The target is a bacterial DUF427 domain-containing protein, and the binder is a small helical protein of 76 residues.

Target sequence: MTQGHTITIDKSGERVRVVRDGQILAESDRALVLRETGCPPRYYLPPEDVRLDLLAASDTHTHCPFKGTASYWSLPGAADLAWAYPDPKPGVAEIKDHLCFYDVEVF

Starting binder: GQPGELEVSEEQVRELFRRFLEAILEENGKEAEDLTEEEIDRFFNDFRGYMRQNFGPGYASISFDLLRAFLEEFLQ

This is the structural model for those sequences.
């Protein structure tokens, strides 16, 4: 546990839905919630609960020293709206291949 | 409302990032001259991605505390 900055990952227990322009892009009862010091919670969804067929893989990649290298997905008019960590660092291994969107509904 | 309520330019965000980066490096006994422009650009882009993931795609500011944690993890 690094002093001053921590990440925890838990099963959310909530229903999480992603809707954009009237289209459901994802819906899951199996989201993981990632909590990180100084950040709002982020919901990581299993890929099987995401309409990946509606999304376009992006060339964008960003490196986070805590989580690893993120890959991104886009829609027309919504560049890089979702991301995942296909090879996450050991401390966040649980989120492997789970997709996170910047806007979600939580029930 | 944010000061400059219109839009903060990419250059203004990069300038703020550089000031915070310099302060954090100094706190860790290092200087900005220890980094190339390419390294600075890479840190900037990666940190912007981190901030946008956490605070939204339109987020146009820099959190000093989060940048400190981010950069210190890299330096460790």
């Amino acid at each position: 546990m690094t002093q001053g900055h921590t990440i925890t990952i838990d099963k959310s227990g909530e229903r999480v839905r992603v809707v954009r322009d009237g289209q459901i892009l994802a819906e899951s009862d199996r989201a993981l919630v990632l909590r990180e010091t100084g950040c709002p919670p982020r919901y990581y969804l299993p890929p099987e609960d995401v309409r990946l067929d509606l999304l376009a893989a992006s060339d964008t990649h960003t490196h986070c020293p805590f989580k690893g290298t993120a890959s991104y997905w886009s829609l027309p008019g919504a560049a890089d709206l979702a991301w995942a960590y296909p090879d996450p660092k050991p401390g966040v291994a649980e989120i492997k291949d789970h997709l996170c969107f910047y806007d979600v509904e939580v029930f | 409302g944010q000061p400059g309520e219109l839009e903060v330019s990419e250059e203004q965000v990069r300038e703020l990032f550089r000031r915070f980066l310099e302060a954090i490096l100094e706190e860790n006994g290092k200087e900005a001259e220890d980094l190339t422009e390419e390294e600075i650009d890479r840190f900037f882009n990666d940190f912007r991605g981190y901030m946008r993931q956490n605070f939204g795609p339109g987020y146009a500011s820099i959190s000093f505390d989060l940048l400190r944690a981010f950069l210190e993890e890299f330096l460790q």

Structures and outcomes alike are computed: each swap's effect is read from how a structure-prediction model scores the interface, and nothing here is measured at the bench.

In the starting model, binder helix 2 crosses the middle of the site. Its Asp46 side chain hydrogen-bonds to the backbone of target His63, and Tyr50 reaches target Glu36, Cys64 and Phe66. Gln53 sits among target Tyr72, Trp83 and Tyr85, while Asn54 and Phe55 lie against target Cys39. Binder helix 4 covers a greasier stretch, with Leu66 on target Gly38 and Cys39, and Phe70 on target Cys64, Pro65 and Phe66. Each mutant below is compared with the working design, which is the best version so far.

## Mutant 1: L66Q

Here L66Q is predicted to lower binding by a large margin. Leu66, on binder helix 4, packs on target Gly38 and Cys39. Gln66 gives up that packing, and its side chain hydrogen-bonds to the backbone of target Thr37 and Gly38 instead. The likely reason is that a polar side chain replaces greasy contact, and the new hydrogen bonds don't repay the loss. The working design stays as it is.

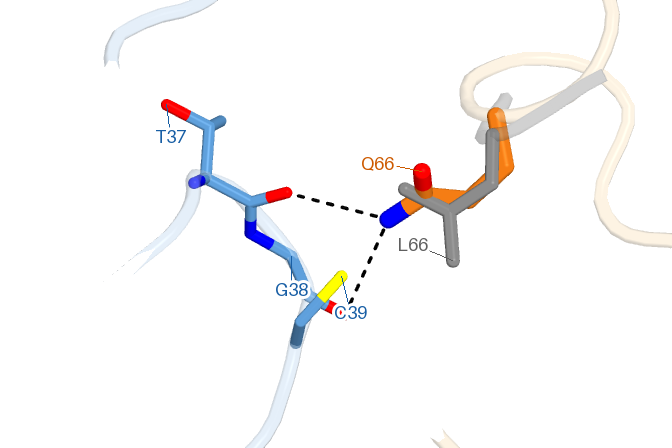
L66Q with target Thr37, Gly38 and Cys39; the old side chain is gray, the new one orange and the target's residues blue. These views use one predicted model apiece and draw its polar contacts as dashes; only those that persist from model to model count as bonds in the text.

## Mutant 2: K30L

Looking at K30L today. Predicted call: much weaker binding. Lys30 sits in a binder loop and has no steady contact with the target. With Leu30, the model no longer settles on a trustworthy placement of the binder, so there are no new contacts to read. The contacts don't explain this result. The swap is dropped.

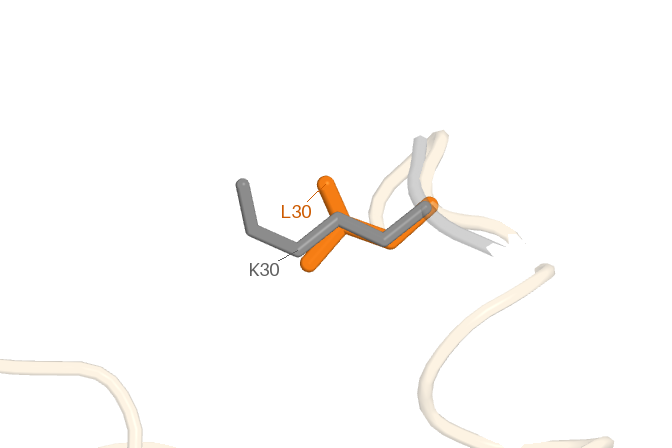
K30L, with the variant laid onto the earlier design's pose; no target residue is close enough to be drawn.

## Mutant 3: F70Q

Bottom line on F70Q: much poorer binding, as predicted. Phe70, on binder helix 4, lies against target Cys64, Pro65 and Phe66. Gln70 leaves the model without a reliable pose. The probable cause is the loss of a large aromatic ring from a greasy patch, where a polar amide is a poor substitute. The working design is unchanged.

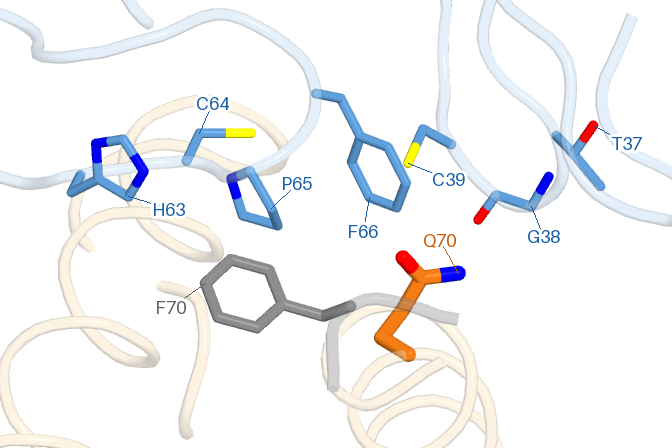
F70Q, with the variant laid onto the earlier design's pose, near target residues including Cys64, Pro65 and Phe66.

## Mutant 4: Q53M/P57I

Here Q53M/P57I is predicted to lower binding, plainly but not drastically. The Gln53 side chain hydrogen-bonds to target Tyr72, Trp83 and Tyr85. Met53 packs on the same three residues without those bonds, though the backbone at 53 still hydrogen-bonds to target Arg42. Pro57 packs on target Tyr102, and Ile57 loses that contact, while binder Arg52 moves onto Tyr102. Met can't hydrogen-bond as Gln does, which may be part of the cost, but the two swaps can't be separated. Neither is kept.

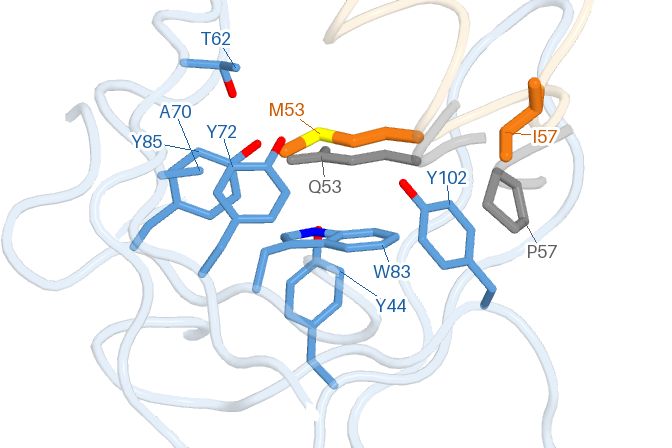
Q53M/P57I with target residues including Tyr72, Trp83, Tyr85 and Tyr102.

## Mutant 5: Q2P

Looking at Q2P today. Predicted call: stronger binding. Residue 2 is in the loop at the start of the binder and has no steady target contact as Gln or as Pro. The one recorded change is elsewhere, where binder Glu73 gains a hydrogen bond to target Thr2. Whether that bond accounts for the gain is unclear. Q2P joins the working design.

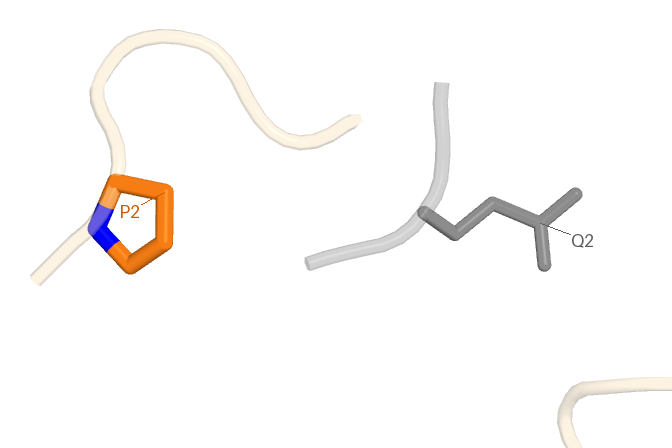
Q2P, with the old binder laid onto the new pose; no target residue is close enough to be drawn.

## Mutant 6: Q53R

Bottom line on Q53R: much poorer binding, by prediction. Gln53 still hydrogen-bonds through its side chain to target Tyr72, Trp83 and Tyr85, and packs on Trp83. With Arg53 the model finds no pose it can stand behind. Arg is larger than Gln and carries a positive charge, so it probably can't take over Gln's place among these aromatic residues. Gln53 stays.

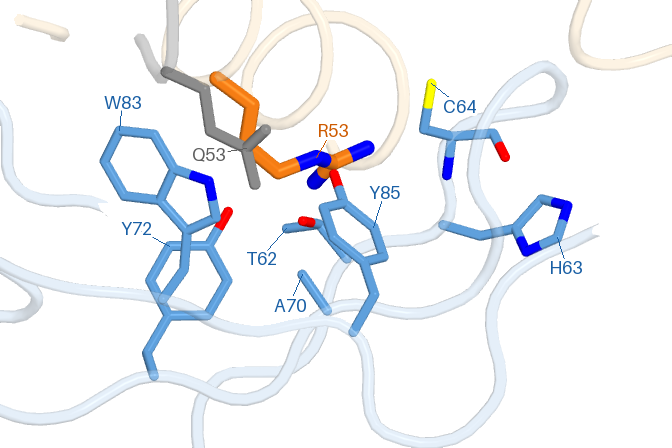
Q53R, with the variant laid onto the earlier design's pose, near target residues including Tyr72, Trp83 and Tyr85.

## Mutant 7: N54H/F74M

Here N54H/F74M is predicted to keep binding about steady. Asn54, on binder helix 2, packs on target Cys39, and its backbone hydrogen-bonds to target Arg42. His54 keeps both contacts and adds packing and a hydrogen bond to target Glu36. On helix 4, Phe74 touches target His63 and Pro65, while Met74 keeps only Pro65. A gain at 54 may be offsetting a loss at 74, but the pair can't show that. The working design stands.

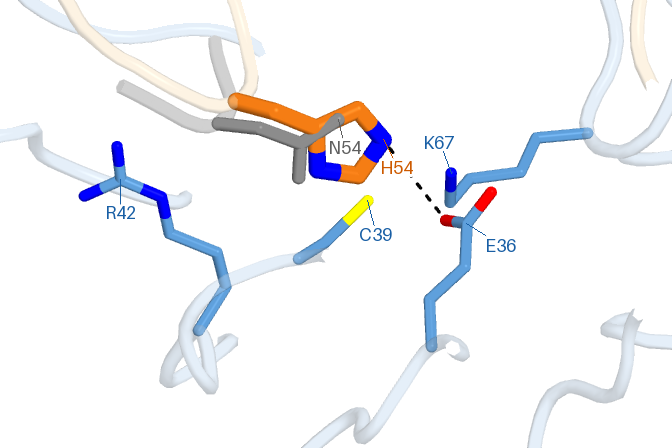
N54H with target Glu36, Cys39, Arg42 and Lys67.

## Mutant 8: D46N/A69P

Looking at D46N/A69P today. Predicted call: much weaker binding. The Asp46 side chain hydrogen-bonds to the backbone of target His63 and also packs on that residue. Ala69, on helix 4, packs on target His5. With both swaps in place, no dependable pose emerges. Proline tends to disrupt helices, so A69P is a reasonable suspect, though D46N may contribute too. Both are dropped.

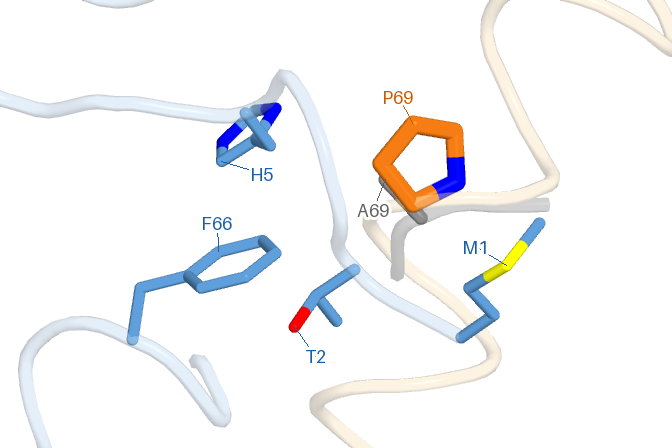
A69P, with the variant laid onto the earlier design's pose, near target Met1, Thr2, His5 and Phe66.

## Mutant 9: K30L

Bottom line on K30L, now tried with Pro2 in place: much poorer binding, again by prediction. Lys30 still has no steady target contact, and Leu30 again leaves the model unsure where the binder sits. Nothing at the interface accounts for this. Lys30 remains.

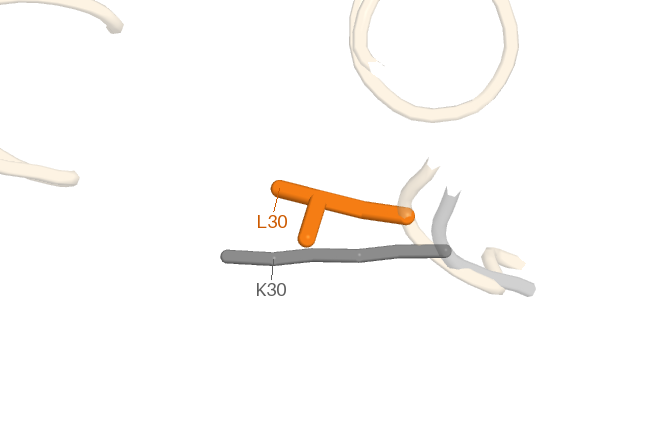
K30L, with the variant laid onto the earlier design's pose; no target residue is close enough to be drawn.

## Mutant 10: E73G

Here E73G is predicted to leave binding about where it was. Glu73, on helix 4, hydrogen-bonds to target Thr2 and packs on target Pro65 and Phe66. Gly73 has no side chain to do either, and only grazes Pro65 and Phe66. The Glu73 contacts therefore seem to add little to the prediction. The working design keeps Glu73.

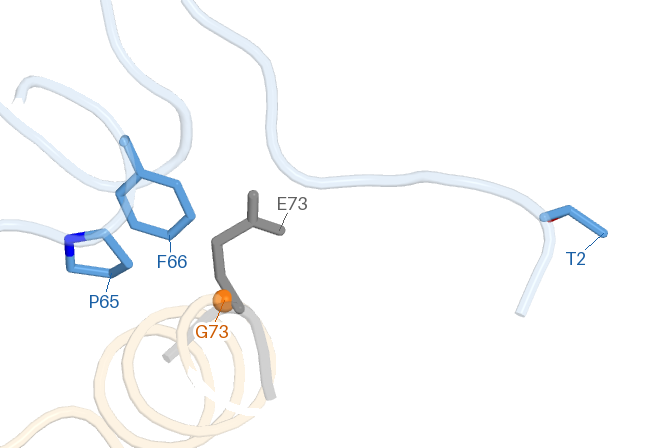
E73G with target Thr2, Pro65 and Phe66.

## Mutant 11: R19V

Looking at R19V today. Predicted call: stronger binding. Residue 19 is on binder helix 1, and neither Arg nor Val makes steady contact with the target there. The swap trades a long, charged side chain for a small greasy one, but the contacts give no reason for the gain. R19V is carried forward alongside Q2P.

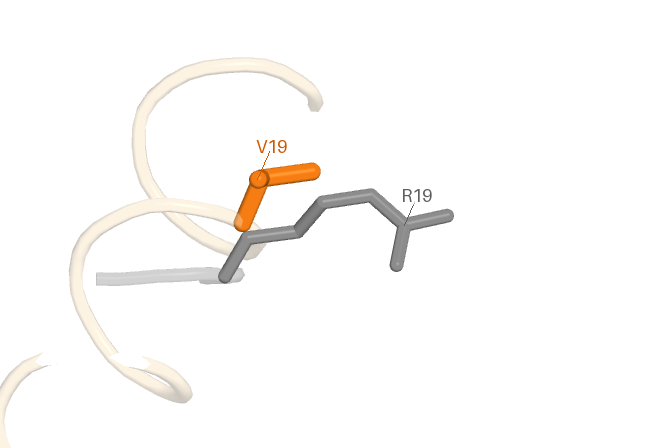
R19V; no target residue is close enough to be drawn.

## Mutant 12: D46Q/Q53N

Bottom line on D46Q/Q53N: much poorer predicted binding. Gln46 still packs on target His63 but loses Asp46's hydrogen bond to its backbone. Asn53 keeps the hydrogen bond to target Tyr72 and the packing on Trp83, but loses the bonds to Trp83, Tyr85 and Arg42. A few helix 4 contacts go as well, including Phe70 on target Cys64. Asn is shorter than Gln, which may explain its reduced reach, but the blame can't be divided between the two swaps. The working design is unchanged.

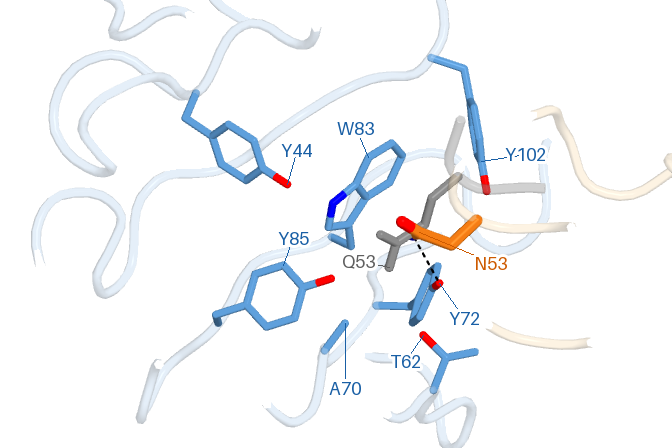
Q53N with target residues including Tyr72, Trp83, Tyr85 and Tyr102.

## Mutant 13: Q53R

Here Q53R, retested with Val19 present, is predicted to lower binding by a large margin. Gln53 has the same hydrogen bonds to target Tyr72, Trp83 and Tyr85 as before, and Arg53 again yields no pose worth trusting. Arg's size and charge remain the likely problem. Gln53 is kept.

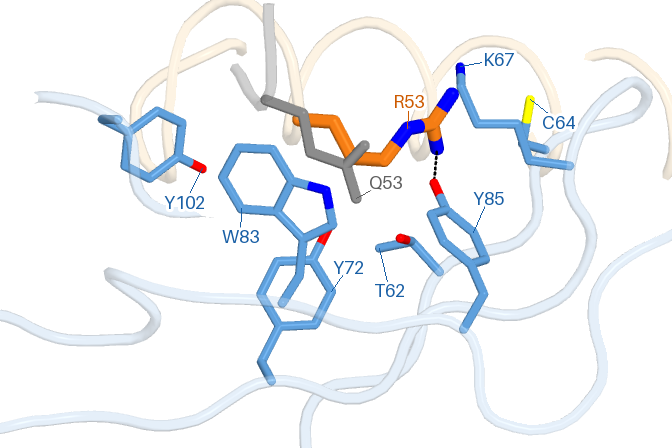
Q53R near target residues including Tyr72, Trp83, Tyr85 and Tyr102.

## Mutant 14: L16H/N54K

Looking at L16H/N54K today. Predicted call: stronger binding. Lys54 keeps the packing on target Cys39 and the backbone hydrogen bond to target Arg42, and adds a salt bridge with target Glu36, despite sitting near the like-charged target Lys67. His16, on helix 1, makes only faint contact with target Thr37, Gly38 and Cys39.

The whole binder also shifts. Leu6 now packs on target Pro40, Val19 on His5 and Phe20 on Pro65, while Tyr50 lets go of Glu36 and Leu66 of Cys39. The opposite charges of Lys54 and Glu36 plausibly help, but the swaps arrive together and neither can claim the gain. Both enter the working design.

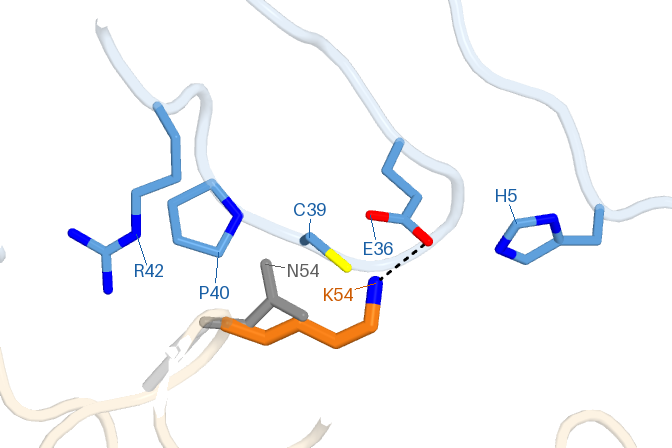
N54K with target His5, Glu36, Cys39, Pro40 and Arg42.

## Mutant 15: A23R

Bottom line on A23R: much poorer binding, by prediction. In the working design Ala23, on helix 1, packs on target Pro65 and Phe66. Arg23 has no steady contact, and the binder shifts. Leu6, Val19 and Phe20 lose the contacts they had just gained, while Tyr50 returns to target Glu36 and Leu66 to Cys39. A long side chain probably can't fit where small Ala lies close to the target. Ala23 stays.

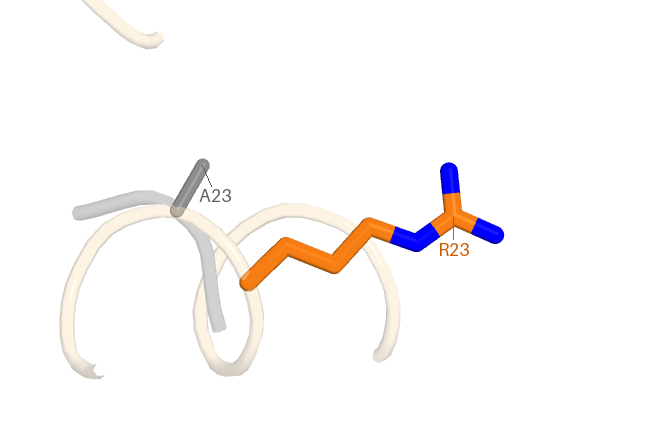
A23R, with the old binder laid onto the new pose; no target residue is close enough to be drawn.

## Mutant 16: R52V/P57I

Here R52V/P57I is predicted to lower binding by a large margin. Arg52, on helix 2, forms a salt bridge with target Asp80, hydrogen-bonds to target Tyr102 and packs on Tyr72. Val52 holds none of these, and Ile57 again loses Pro57's contact with Tyr102. The binder shifts too, and Glu27 comes away from target His63 and Pro65. Val has no charge to pair with Asp80, a likely part of the loss, but P57I may share in it. Neither swap is kept.

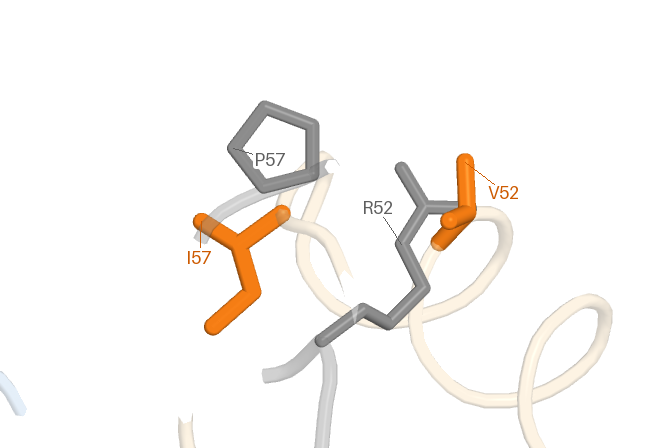
R52V/P57I, with the old binder laid onto the new pose; no target residue is close enough to be drawn.

## Mutant 17: F20Y

Looking at F20Y today. Predicted call: much weaker binding. Phe20, on helix 1, packs on target Cys64 and Pro65. Tyr20 differs by a single hydroxyl, yet the model can't place the binder with confidence. That polar group may sit badly in a greasy contact. Phe20 stays.

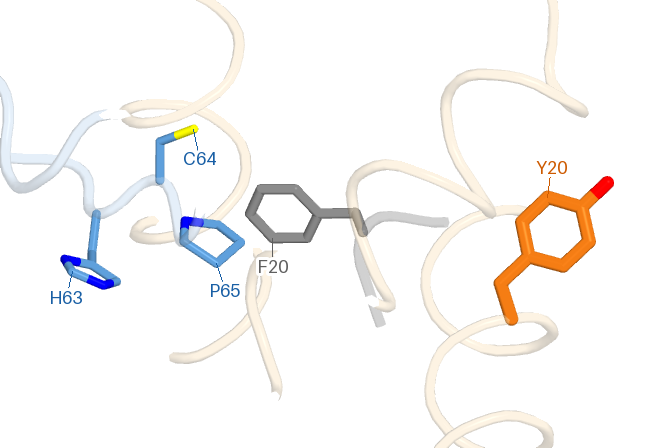
F20Y, with the variant laid onto the earlier design's pose, near target His63, Cys64 and Pro65.

## Mutant 18: Q53R

Bottom line on Q53R in the shifted pose: much poorer predicted binding. Gln53 keeps its full set of bonds to target Arg42, Tyr72, Trp83 and Tyr85 in the working design, and Arg53 once more gives no settled pose. The change of background doesn't make room for the larger, charged side chain. The working design holds.

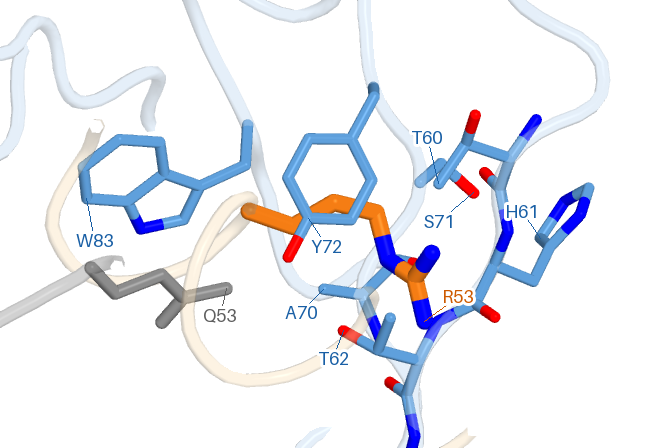
Q53R, with the variant laid onto the earlier design's pose, near target residues including His63, Tyr72 and Trp83.

## Mutant 19: A23Y

Here A23Y is predicted to lower binding by a large margin. Ala23's packing on target Pro65 and Phe66 disappears, and Tyr23 finds no steady contact of its own. The binder shifts as it does with Arg23, losing the Leu6, Val19 and Phe20 contacts. Arg is charged and Tyr is aromatic, so their shared bulk is the simplest explanation. Ala23 remains.

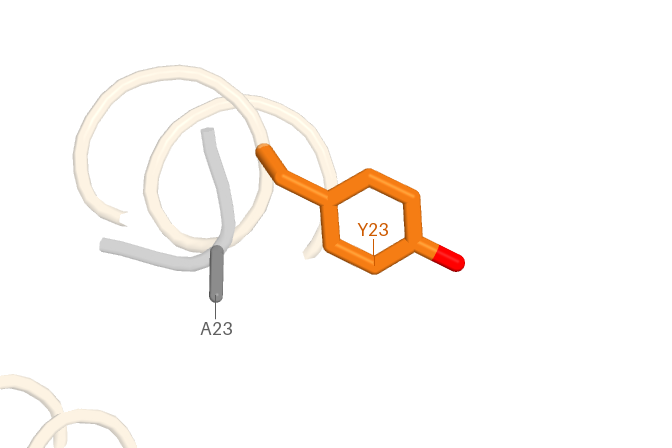
A23Y, with the old binder laid onto the new pose; no target residue is close enough to be drawn.

## Where the design ends up

The best design is the one reached with L16H/N54K, which also carries Q2P and R19V. It is predicted to bind far better than the starting binder.

Final binder: GPPGELEVSEEQVREHFRVFLEAILEENGKEAEDLTEEEIDRFFNDFRGYMRQKFGPGYASISFDLLRAFLEEFLQ

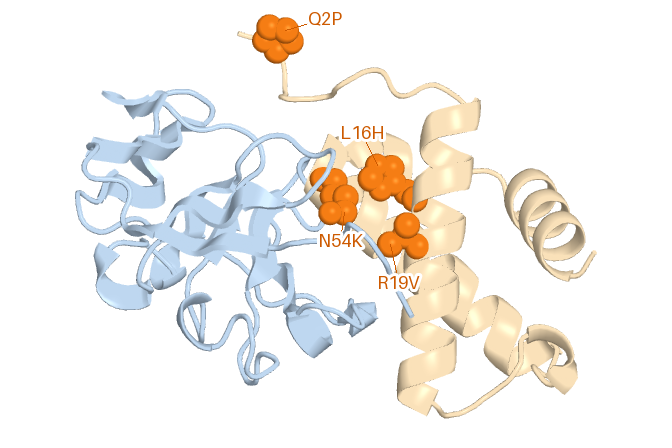
The whole final complex, with the target in pale blue, the binder in pale orange and the side chains that differ from the start as orange spheres.

## What this target wants from a binder

The predictions favor a binder that lays helices 1 and 2 across the site. Around target Cys64, Pro65 and Phe66, helix 1 needs close, greasy contact: Phe at 20, where even Tyr fails, and a small Ala at 23, where both Arg and Tyr fail.

On helix 2, Gln53 is the clearest position to protect. Its side chain bonds to target Tyr72, Trp83 and Tyr85, and Arg fails there on three backgrounds. Met and Asn also do worse, though each is tested beside another swap. Asp46, bonded to the backbone of target His63, and Arg52, paired with target Asp80, look worth keeping, but their losses also come from paired swaps. So do those involving Pro57. At 54, a positive Lys can pair with target Glu36, with the caveat that it arrives together with L16H.

On helix 4, replacing Leu66 or Phe70 with polar Gln is strongly disfavored. Those tests predate the shift in pose, and neither residue is among the main contacts of the final model. Glu73 appears dispensable.

Contacts aren't the whole story. Pro2 and Val19 help without touching the target when introduced, and Leu at 30 fails twice far from the interface. The predictions favor avoiding bulk at 23, Arg at 53 and Leu at 30, and testing paired swaps singly before trusting either one.